A minibinder for a bacterial DUF6265 domain-containing protein

The surface that the binder covers on this bacterial DUF6265 domain-containing protein is a spread of beta strands bordered by loops. The strands display hydrophobic side chains among several glutamates and an arginine, while one loop is rich in glycine and serine and another exposes a phenylalanine. The binder, a 93-residue miniprotein, meets this surface with its fourth and fifth helices and the loop between them. All structures and outcomes here are computed, with each modelled complex judged at its interface, and none is measured.

Target sequence: MRYTLLLLSLFTLLLYSCKNEEKHAVVSSQFDYLIGDWERTNSKGGSATSEHWRAATSEDLRGHGYTIEDEDTVFNERMRIYKKQEQWMLSISGPNEKPTLFKITQHTNSAFTAVNPDNEFPKIITYSYFDDVLTATISAEDTEIPFIFWRMED

Starting binder sequence: DEYEEIKKVFEENENDPAKLLKYLIEIAEKKGLDELVKILKAALEALEMDSKEREKAINKLISKFEKYARSPGGVPKELVKAVLDVFEIIEDN

Computed backbone of the complex, before any changes:
């Protein structure tokens, strides 16, 4: 990507801590439960995994997932929920990789299912929110990996 | 059928995680899955550690694999299942 993306990653950390208008974004009620900072509770230990979601517009949510081991970031992922011609989409990419797109085929005010049957794994990604717990599950057929999060205190 | 062969190998070697890891490393190498190969080789090396150090190393590798598997387009589902199964065997011993 361009040098602006690298500068934006550094600058967004600084700007985000200084911005007082972050709450002006309008978010669809269908995905409001995602907004915030989430810490994984079912890691095996030795690492800390988190996800962070914010609304850019009512139809554009941006997520960032990372894992830290021994003070080093060892995994970094960007996510996006957006509407394309009335179809909600989930996009997932690593730092230097082209996004993989999933169609959101079902969604409620507390859950969604996104599918890409052409992908080997995962073919299905689900997010569901219940009782202050956010669960993101990746799967294909009978194989699944759950990521269970608590909302972080701000 | 590769899935059926993996299943058979696991049934025949359920108490030998080192042999299972070596088998999976060979598959991952043939598929060009370099990051998975690194994870599996580290798991094989961890089997030589004392049980407390081994548990820490394996836990880190499980976490790394779970995030790696989330990156779309990398690992066939049958291989994902096999890797999860071998980690479960290691944890049970």
């Amino acid at each position: 990507m361009r040098y602006t993306l690298l500068l934006l990653s550094l600058f967004t950390l600084l700007l985000y801590s200084c911005k007082n208008e972050e709450k002006h974004a309008v978010v669809s009620s269908q995905f409001d439960y995602l907004i915030g900072d989430w810490e994984r509770t079912n890691s095996k230990g030795g690492s800390a995994t988190s996800e962070h979601w914010r609304a850019a517009t009512s139809e554009d949510l941006r997520g960032h997932g990372y894992t830290i081991e021994d003070e080093d970031t060892v995994f970094n992922e960007r996510m996006r929920i957006y509407k394309k011609q009335e179809q909600w989409m989930l996009s997932i990419s690593g730092p230097n990789e082209k996004p993989t797109l999933f169609k959101i085929t079902q969604h409620t005010n507390s859950a969604f299912t996104a599918v890409n049957p052409d992908n080997e794994f995962p073919k299905i990604i689900t997010y569901s929110y219940f009782d202050d717990v956010l669960t993101a599950t990746i799967s294909a057929e009978d194989t699944e990996i759950p990521f269970i999060f608590w909302r972080m205190e701000d | 059928d590769e899935y059926e062969e993996i299943k058979k190998v696991f049934e025949e070697n359920e108490n030998d995680p080192a042999k299972l890891l070596k088998y999976l490393i060979e598959i991952a190498e043939k598929k060009g899955l370099d990051e998975l190969v690194k994870i599996l080789k580290a798991a094989l090396e961890a089997l030589e550690m004392d049980s407390k150090e081994r548990e820490k190393a394996i836990n880190k590798l499980i976490s790394k694999f779970e995030k790696y598997a989330r990156s779309p387009g990398g690992v066939p589902k049958e291989l994902v299942k096999a890797v999860l199964d071998v980690f479960e065997i290691i944890e049970d011993n």

Each design makes one or two replacements in the binder and is compared with the parent, meaning the best design up to that point.

The first design, p.Arg70His, is predicted to leave the stability of the complex about the same. In the parent, Arg70 reaches from helix 4 to form salt bridges with the target's Glu51 and Glu77, a hydrogen bond with its Tyr127, and close contacts with its Ile138 and Phe147. Histidine gives up the salt bridges and the tyrosine bond, but keeps the hydrophobic contacts and hydrogen-bonds to Glu77. The binder's Ser71 also bonds to that glutamate, which may compensate. Arginine stays.

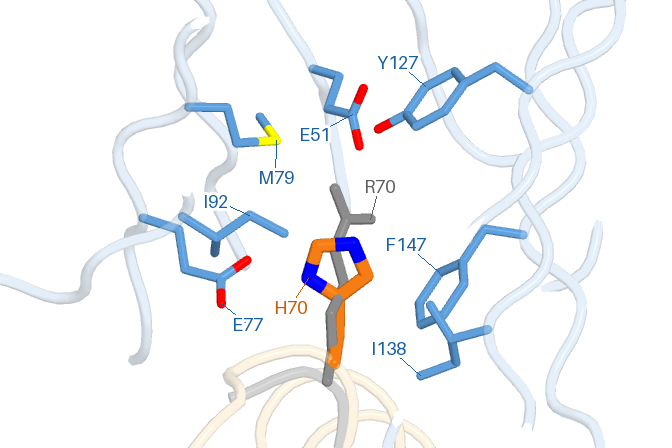
The p.Arg70His replacement near the target's Glu51, Glu77, Tyr127, Ile138 and Phe147, with the old side chain gray, the new one orange and target residues blue. The close-ups each come from a single predicted structure, whose polar contacts are dashed; the description keeps to bonds found in a majority of the models.

With p.Lys81Thr, predicted stability is essentially unchanged. Lys81, on helix 5, only grazes the target's Asp142 and Thr143, whereas threonine makes a hydrogen bond to Thr143. A bond at the rim of an interface competes with water and may bring little net gain. The replacement is not kept.

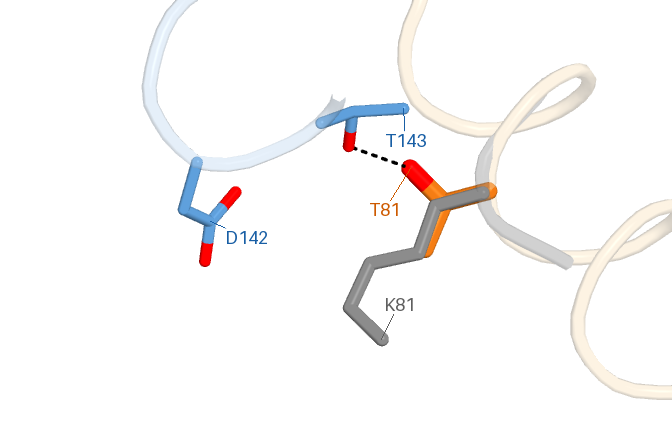
The p.Lys81Thr replacement beside the target's Asp142 and Thr143.

Combining p.Tyr68Met with p.Lys81Met is predicted to destabilize the complex. The binder's Tyr68, on helix 4, brushes the target's Phe75, and methionine there finds no lasting partner. Met81 does settle against the target's Thr143, but the binder's Lys67 and Arg70 lose some of their packing. The tyrosine may help support helix 4, although the cost cannot be assigned to either replacement. Both are dropped.

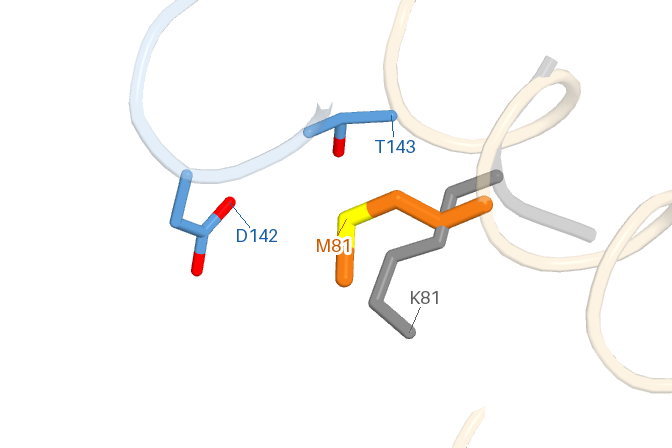
The p.Lys81Met replacement beside the target's Asp142 and Thr143.

The design carrying p.Arg70Leu is predicted to destabilize the complex severely. The binder can no longer be placed on the target with confidence, so there are no new contacts to read. Leucine cannot supply arginine's salt bridges or hydrogen bond, and this parent may depend on some polar attachment there to fix its position. The parent stands.

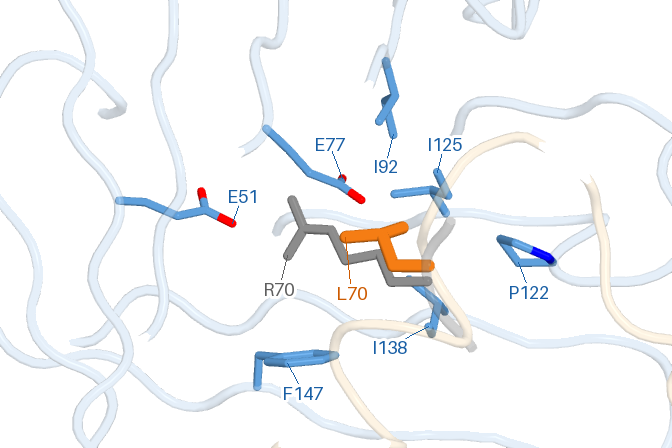
The p.Arg70Leu replacement with the target's Glu51, Glu77, Ile138 and Phe147 among the surrounding residues.

Next, p.Lys77Pro is predicted to stabilize the complex. The binder's Lys77, near the start of helix 5, lies against the target's Phe121, Ala140 and Glu141 and forms a salt bridge with the last of these. Proline loses the bridge but retains the packing, extends it to the target's Glu120, and gains a backbone hydrogen bond to its Thr143. Proline is often comfortable in the first turn of a helix, and its compact ring may fit this spot more closely than a mobile lysine. This design becomes the parent.

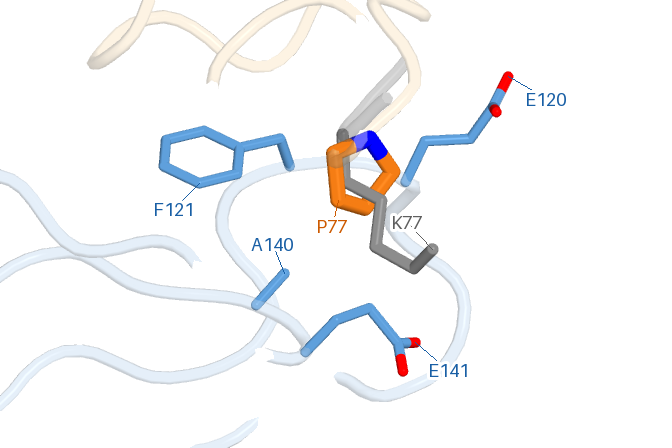
The p.Lys77Pro replacement among the target's Glu120, Phe121, Ala140 and Glu141.

A more stable complex is predicted for p.Lys64Arg. Lys64, on helix 4, has no consistent contact with the target, while arginine rests against the target's Glu69 and forms a salt bridge with it. The binder's Lys60 also gains contact with that glutamate, and its Lys67 with the target's Phe147. The charge is the same, so the longer reach and broad guanidinium group of arginine may be what helps in this parent. Arg64 is carried forward.

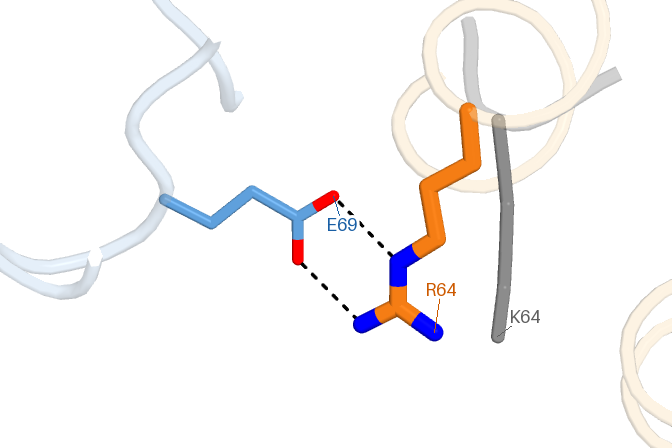
The p.Lys64Arg replacement next to the target's Glu69.

Together, p.Ser71Asp and p.Glu91Met are predicted to destabilize the complex. In the parent, Ser71 of the binder's connecting loop hydrogen-bonds to the target's Glu77. Aspartate loses this bond and makes only glancing contact with the target's Phe75, Gly94 and Pro95, and its charge may be unwelcome near the glutamate. On helix 5, Met91 abandons the salt bridge to the target's Lys44 and makes nothing steady in its place. Either loss could be responsible, and neither replacement is kept.

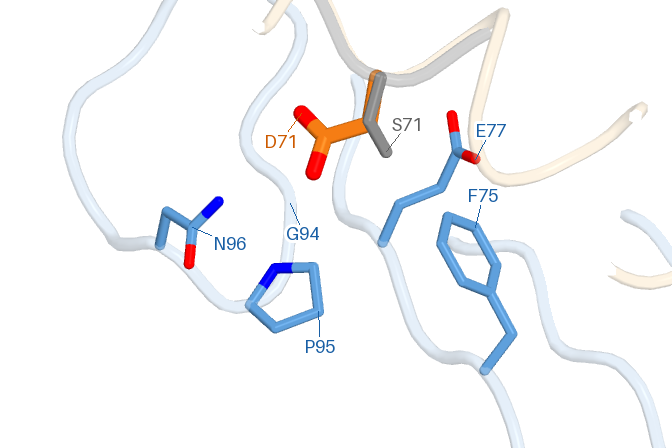
The p.Ser71Asp replacement near the target's Phe75, Glu77, Gly94 and Pro95.

The pair p.Ser63Asp and p.Ala69Val, both on helix 4, is predicted to stabilize the complex. The binder's Ser63 hydrogen-bonds to the target's Ser47. Aspartate keeps that bond, nestles into the target's glycine-rich loop, and bonds to the backbone of Lys44, Gly45, Gly46 and Ser47. A carboxylate is well suited to a loop that offers a run of backbone amide groups. The binder's Asn59 also gains a backbone bond to the target's Gly45, while Val69 meets the target's Phe121 as alanine did. The contacts point toward the aspartate, but valine may contribute too. Both enter the parent.

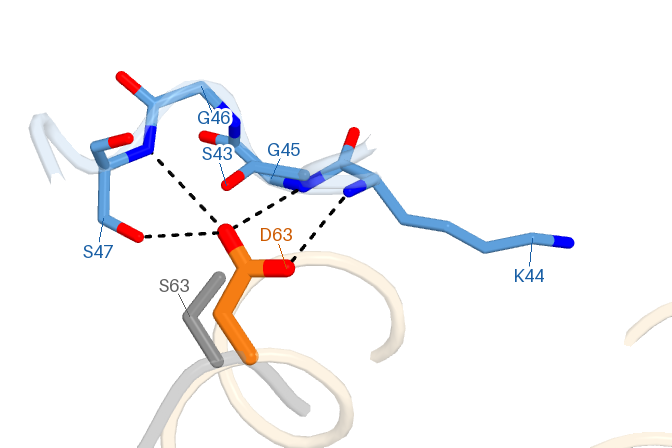
The p.Ser63Asp replacement at the target loop running from Ser43 to Ser47.

Little change in stability is predicted for p.Asn59Gly. Removing this helix 4 side chain ends its contact with the target's Lys44, but the hydrogen bond to the target's Gly45 survives because it joins backbone to backbone. The side chain therefore seems to add little. The parent keeps Asn59.

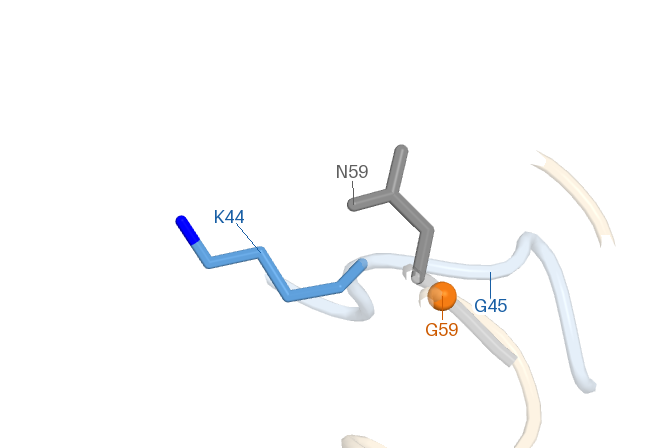
The p.Asn59Gly replacement beside the target's Lys44 and Gly45.

For p.Arg64Gly, the complex is predicted to be about as stable as before. Glycine loses both the packing and the salt bridge with the target's Glu69, and no new contact makes up for them. Given the earlier gain from arginine, the contacts do not explain this result. Perhaps the bridge matters less now that the binder's Asp63 holds the nearby target loop. Arg64 remains.

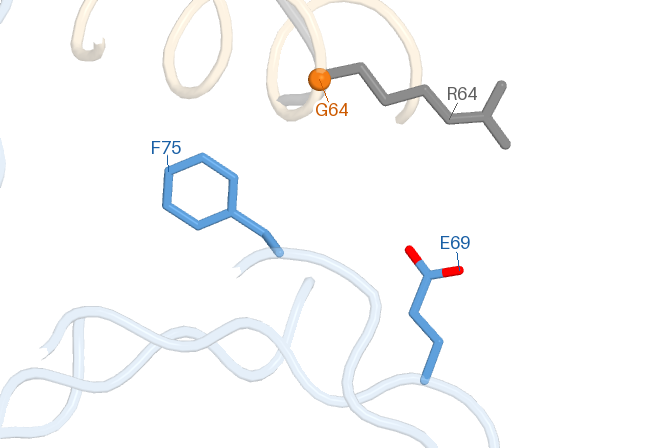
The p.Arg64Gly replacement near the target's Glu69 and Phe75.

Making p.Lys60Ser and p.Asp63Ser together is predicted to destabilize the complex. Ser60 gains a hydrogen bond to the target's Glu69, which Lys60 only skims in this parent. Ser63, however, keeps just the bond to the target's Ser47 and loses aspartate's hold on the loop backbone. The binder's Asn59 also loses its bond to the target's Gly45, and Arg64 loses its salt bridge. This supports a role for Asp63 without isolating it. Both replacements are discarded.

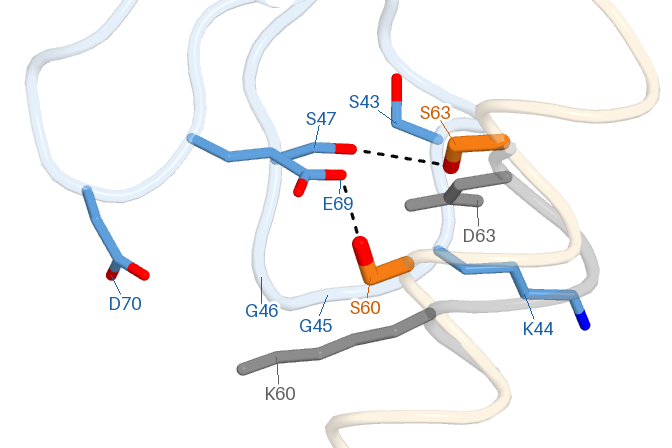
The p.Asp63Ser and p.Lys60Ser replacements near the target's Ser43 to Ser47 loop, Glu69 and Asp70.

Made in the current parent, p.Arg70Leu is predicted to have no appreciable effect on stability. Leucine gives up arginine's polar bonds and sits against the target's Pro122 and Ile138, while the binder's Lys67 picks up a salt bridge with the target's Glu77. The same replacement was very costly earlier, so contacts acquired since then may now hold the binder in place. A replacement's effect can depend heavily on its parent. Arginine is retained.

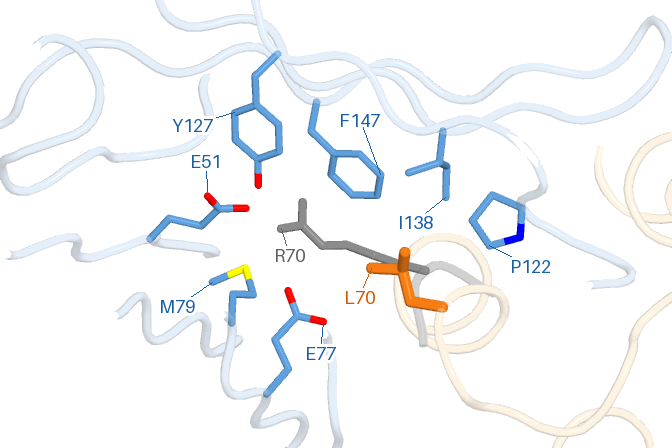
The p.Arg70Leu replacement among the target's Glu51, Glu77, Pro122, Tyr127, Ile138 and Phe147.

Introducing p.Lys67Gln with p.Ser71Ile is predicted to stabilize the complex. On helix 4, Gln67 keeps lysine's contact with the target's Phe75 but not with its Thr67. In the binder's loop, Ile71 trades serine's hydrogen bond for packing against the target's Phe75, Glu77, Ser93 and Gly94, and the binder's Pro72 gains contact with the target's Asn119. A branched hydrophobic side chain plausibly covers this patch better than serine or aspartate, though the two replacements are not separated. This design is the new parent.

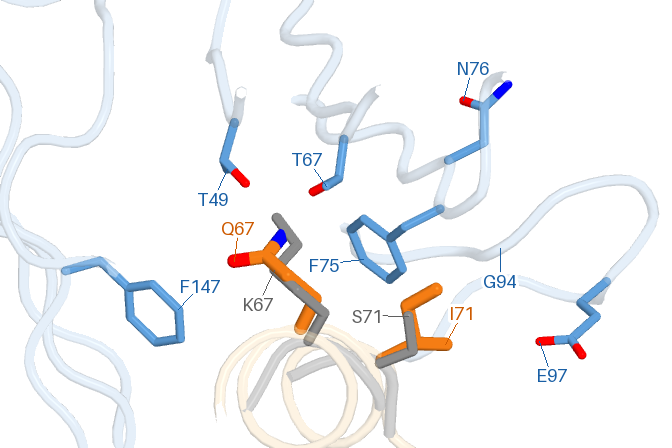
The p.Lys67Gln and p.Ser71Ile replacements near the target's Thr67, Phe75, Asn76 and Gly94.

Shortening an acid on helix 4 with p.Glu66Asp is predicted to be neutral. Like glutamate, aspartate forms a salt bridge with the target's Arg40 and lies against its Ile145 and Phe147, and it adds some packing with Arg40. Either length appears to serve, and Glu66 stays.

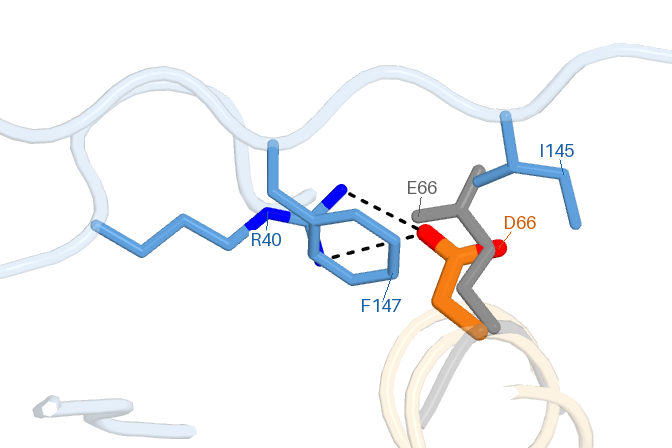
The p.Glu66Asp replacement beside the target's Arg40, Ile145 and Phe147.

With p.Arg64Tyr and p.Pro77Trp, predicted stability hardly moves. Tyr64 loses the salt bridge and only brushes the target's Glu69 and Val74. Trp77 keeps proline's contacts with the target's Ala140 and Glu141 but not with its Glu120, and the binder's Lys81 gains contact with the target's Thr143. The large rings seem to find little extra surface, although opposing effects could be cancelling. Neither is adopted.

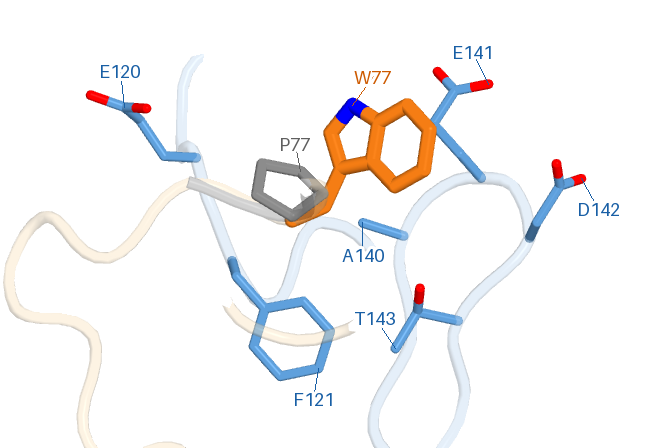
The p.Pro77Trp replacement near the target's Glu120, Phe121, Ala140, Glu141 and Thr143.

The combination of p.Arg70Tyr and p.Val80Met is predicted to destabilize the complex greatly. Tyr70 loses both salt bridges but keeps the bond to the target's Tyr127 and the hydrophobic contacts, adding one with its Met79. On helix 5, Met80 touches the target's Phe121 and Thr143 just as valine does. Lost charge alone is an unconvincing explanation, since histidine was tolerated at binder position 70, as was leucine in one parent. Added bulk at either site may shift the binder's loop, where Ile71 and Pro72 each lose a contact, but the cause is uncertain. The parent is unchanged.

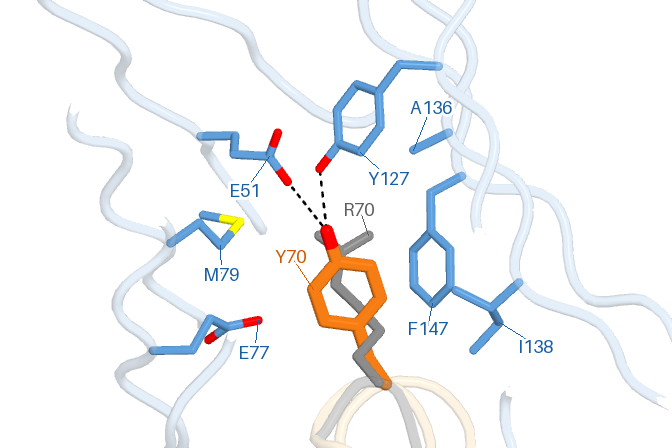
The p.Arg70Tyr replacement among the target's Glu51, Glu77, Met79, Tyr127, Ile138 and Phe147.

The best design overall is the one that introduced p.Lys67Gln and p.Ser71Ile, and it also carries p.Ser63Asp, p.Lys64Arg, p.Ala69Val and p.Lys77Pro. Its interface is modelled with confidence, and its complex is predicted to be far more stable than that of the starting binder.

Final binder sequence: DEYEEIKKVFEENENDPAKLLKYLIEIAEKKGLDELVKILKAALEALEMDSKEREKAINKLIDRFEQYVRIPGGVPPELVKAVLDVFEIIEDN

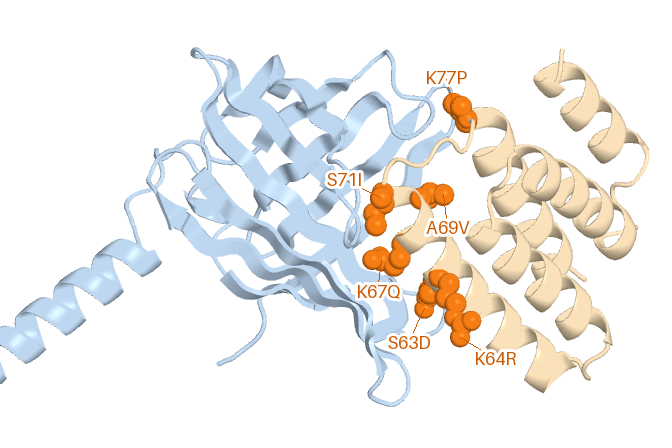
The whole final complex, with the target pale blue, the binder pale orange and side chains that differ from the start shown as orange spheres.

Against this target, the predictions favor a binder that holds the bordering loops while covering the strands between them. They favor aspartate at binder position 63 to engage the backbone of the target's Lys44 to Ser47, and isoleucine at 71 beside the target's Phe75, though these gains come paired with Val69 and Gln67, respectively. Proline at 77 suits the surface around the target's Ala140 and Glu141. Arginine is the safest choice at 70, where it combines pairing with the target's Glu51 and Glu77 with hydrophobic contact, and either acid at 66 can meet the target's Arg40. Arginine at 64 helps in one parent but is dispensable later, and the side chains at 59 and 81 seem to offer little. The binder's Ile62, Pro72 and Leu84 supply hydrophobic packing that no replacement tests.

The predictions argue against returning to serine at 63 along with serine at 60, against aspartate at 71 combined with loss of the acid at 91, and against methionines at both 68 and 81. The largest predicted penalties come from leucine at 70 in the starting binder, and from tyrosine at 70 together with methionine at 80.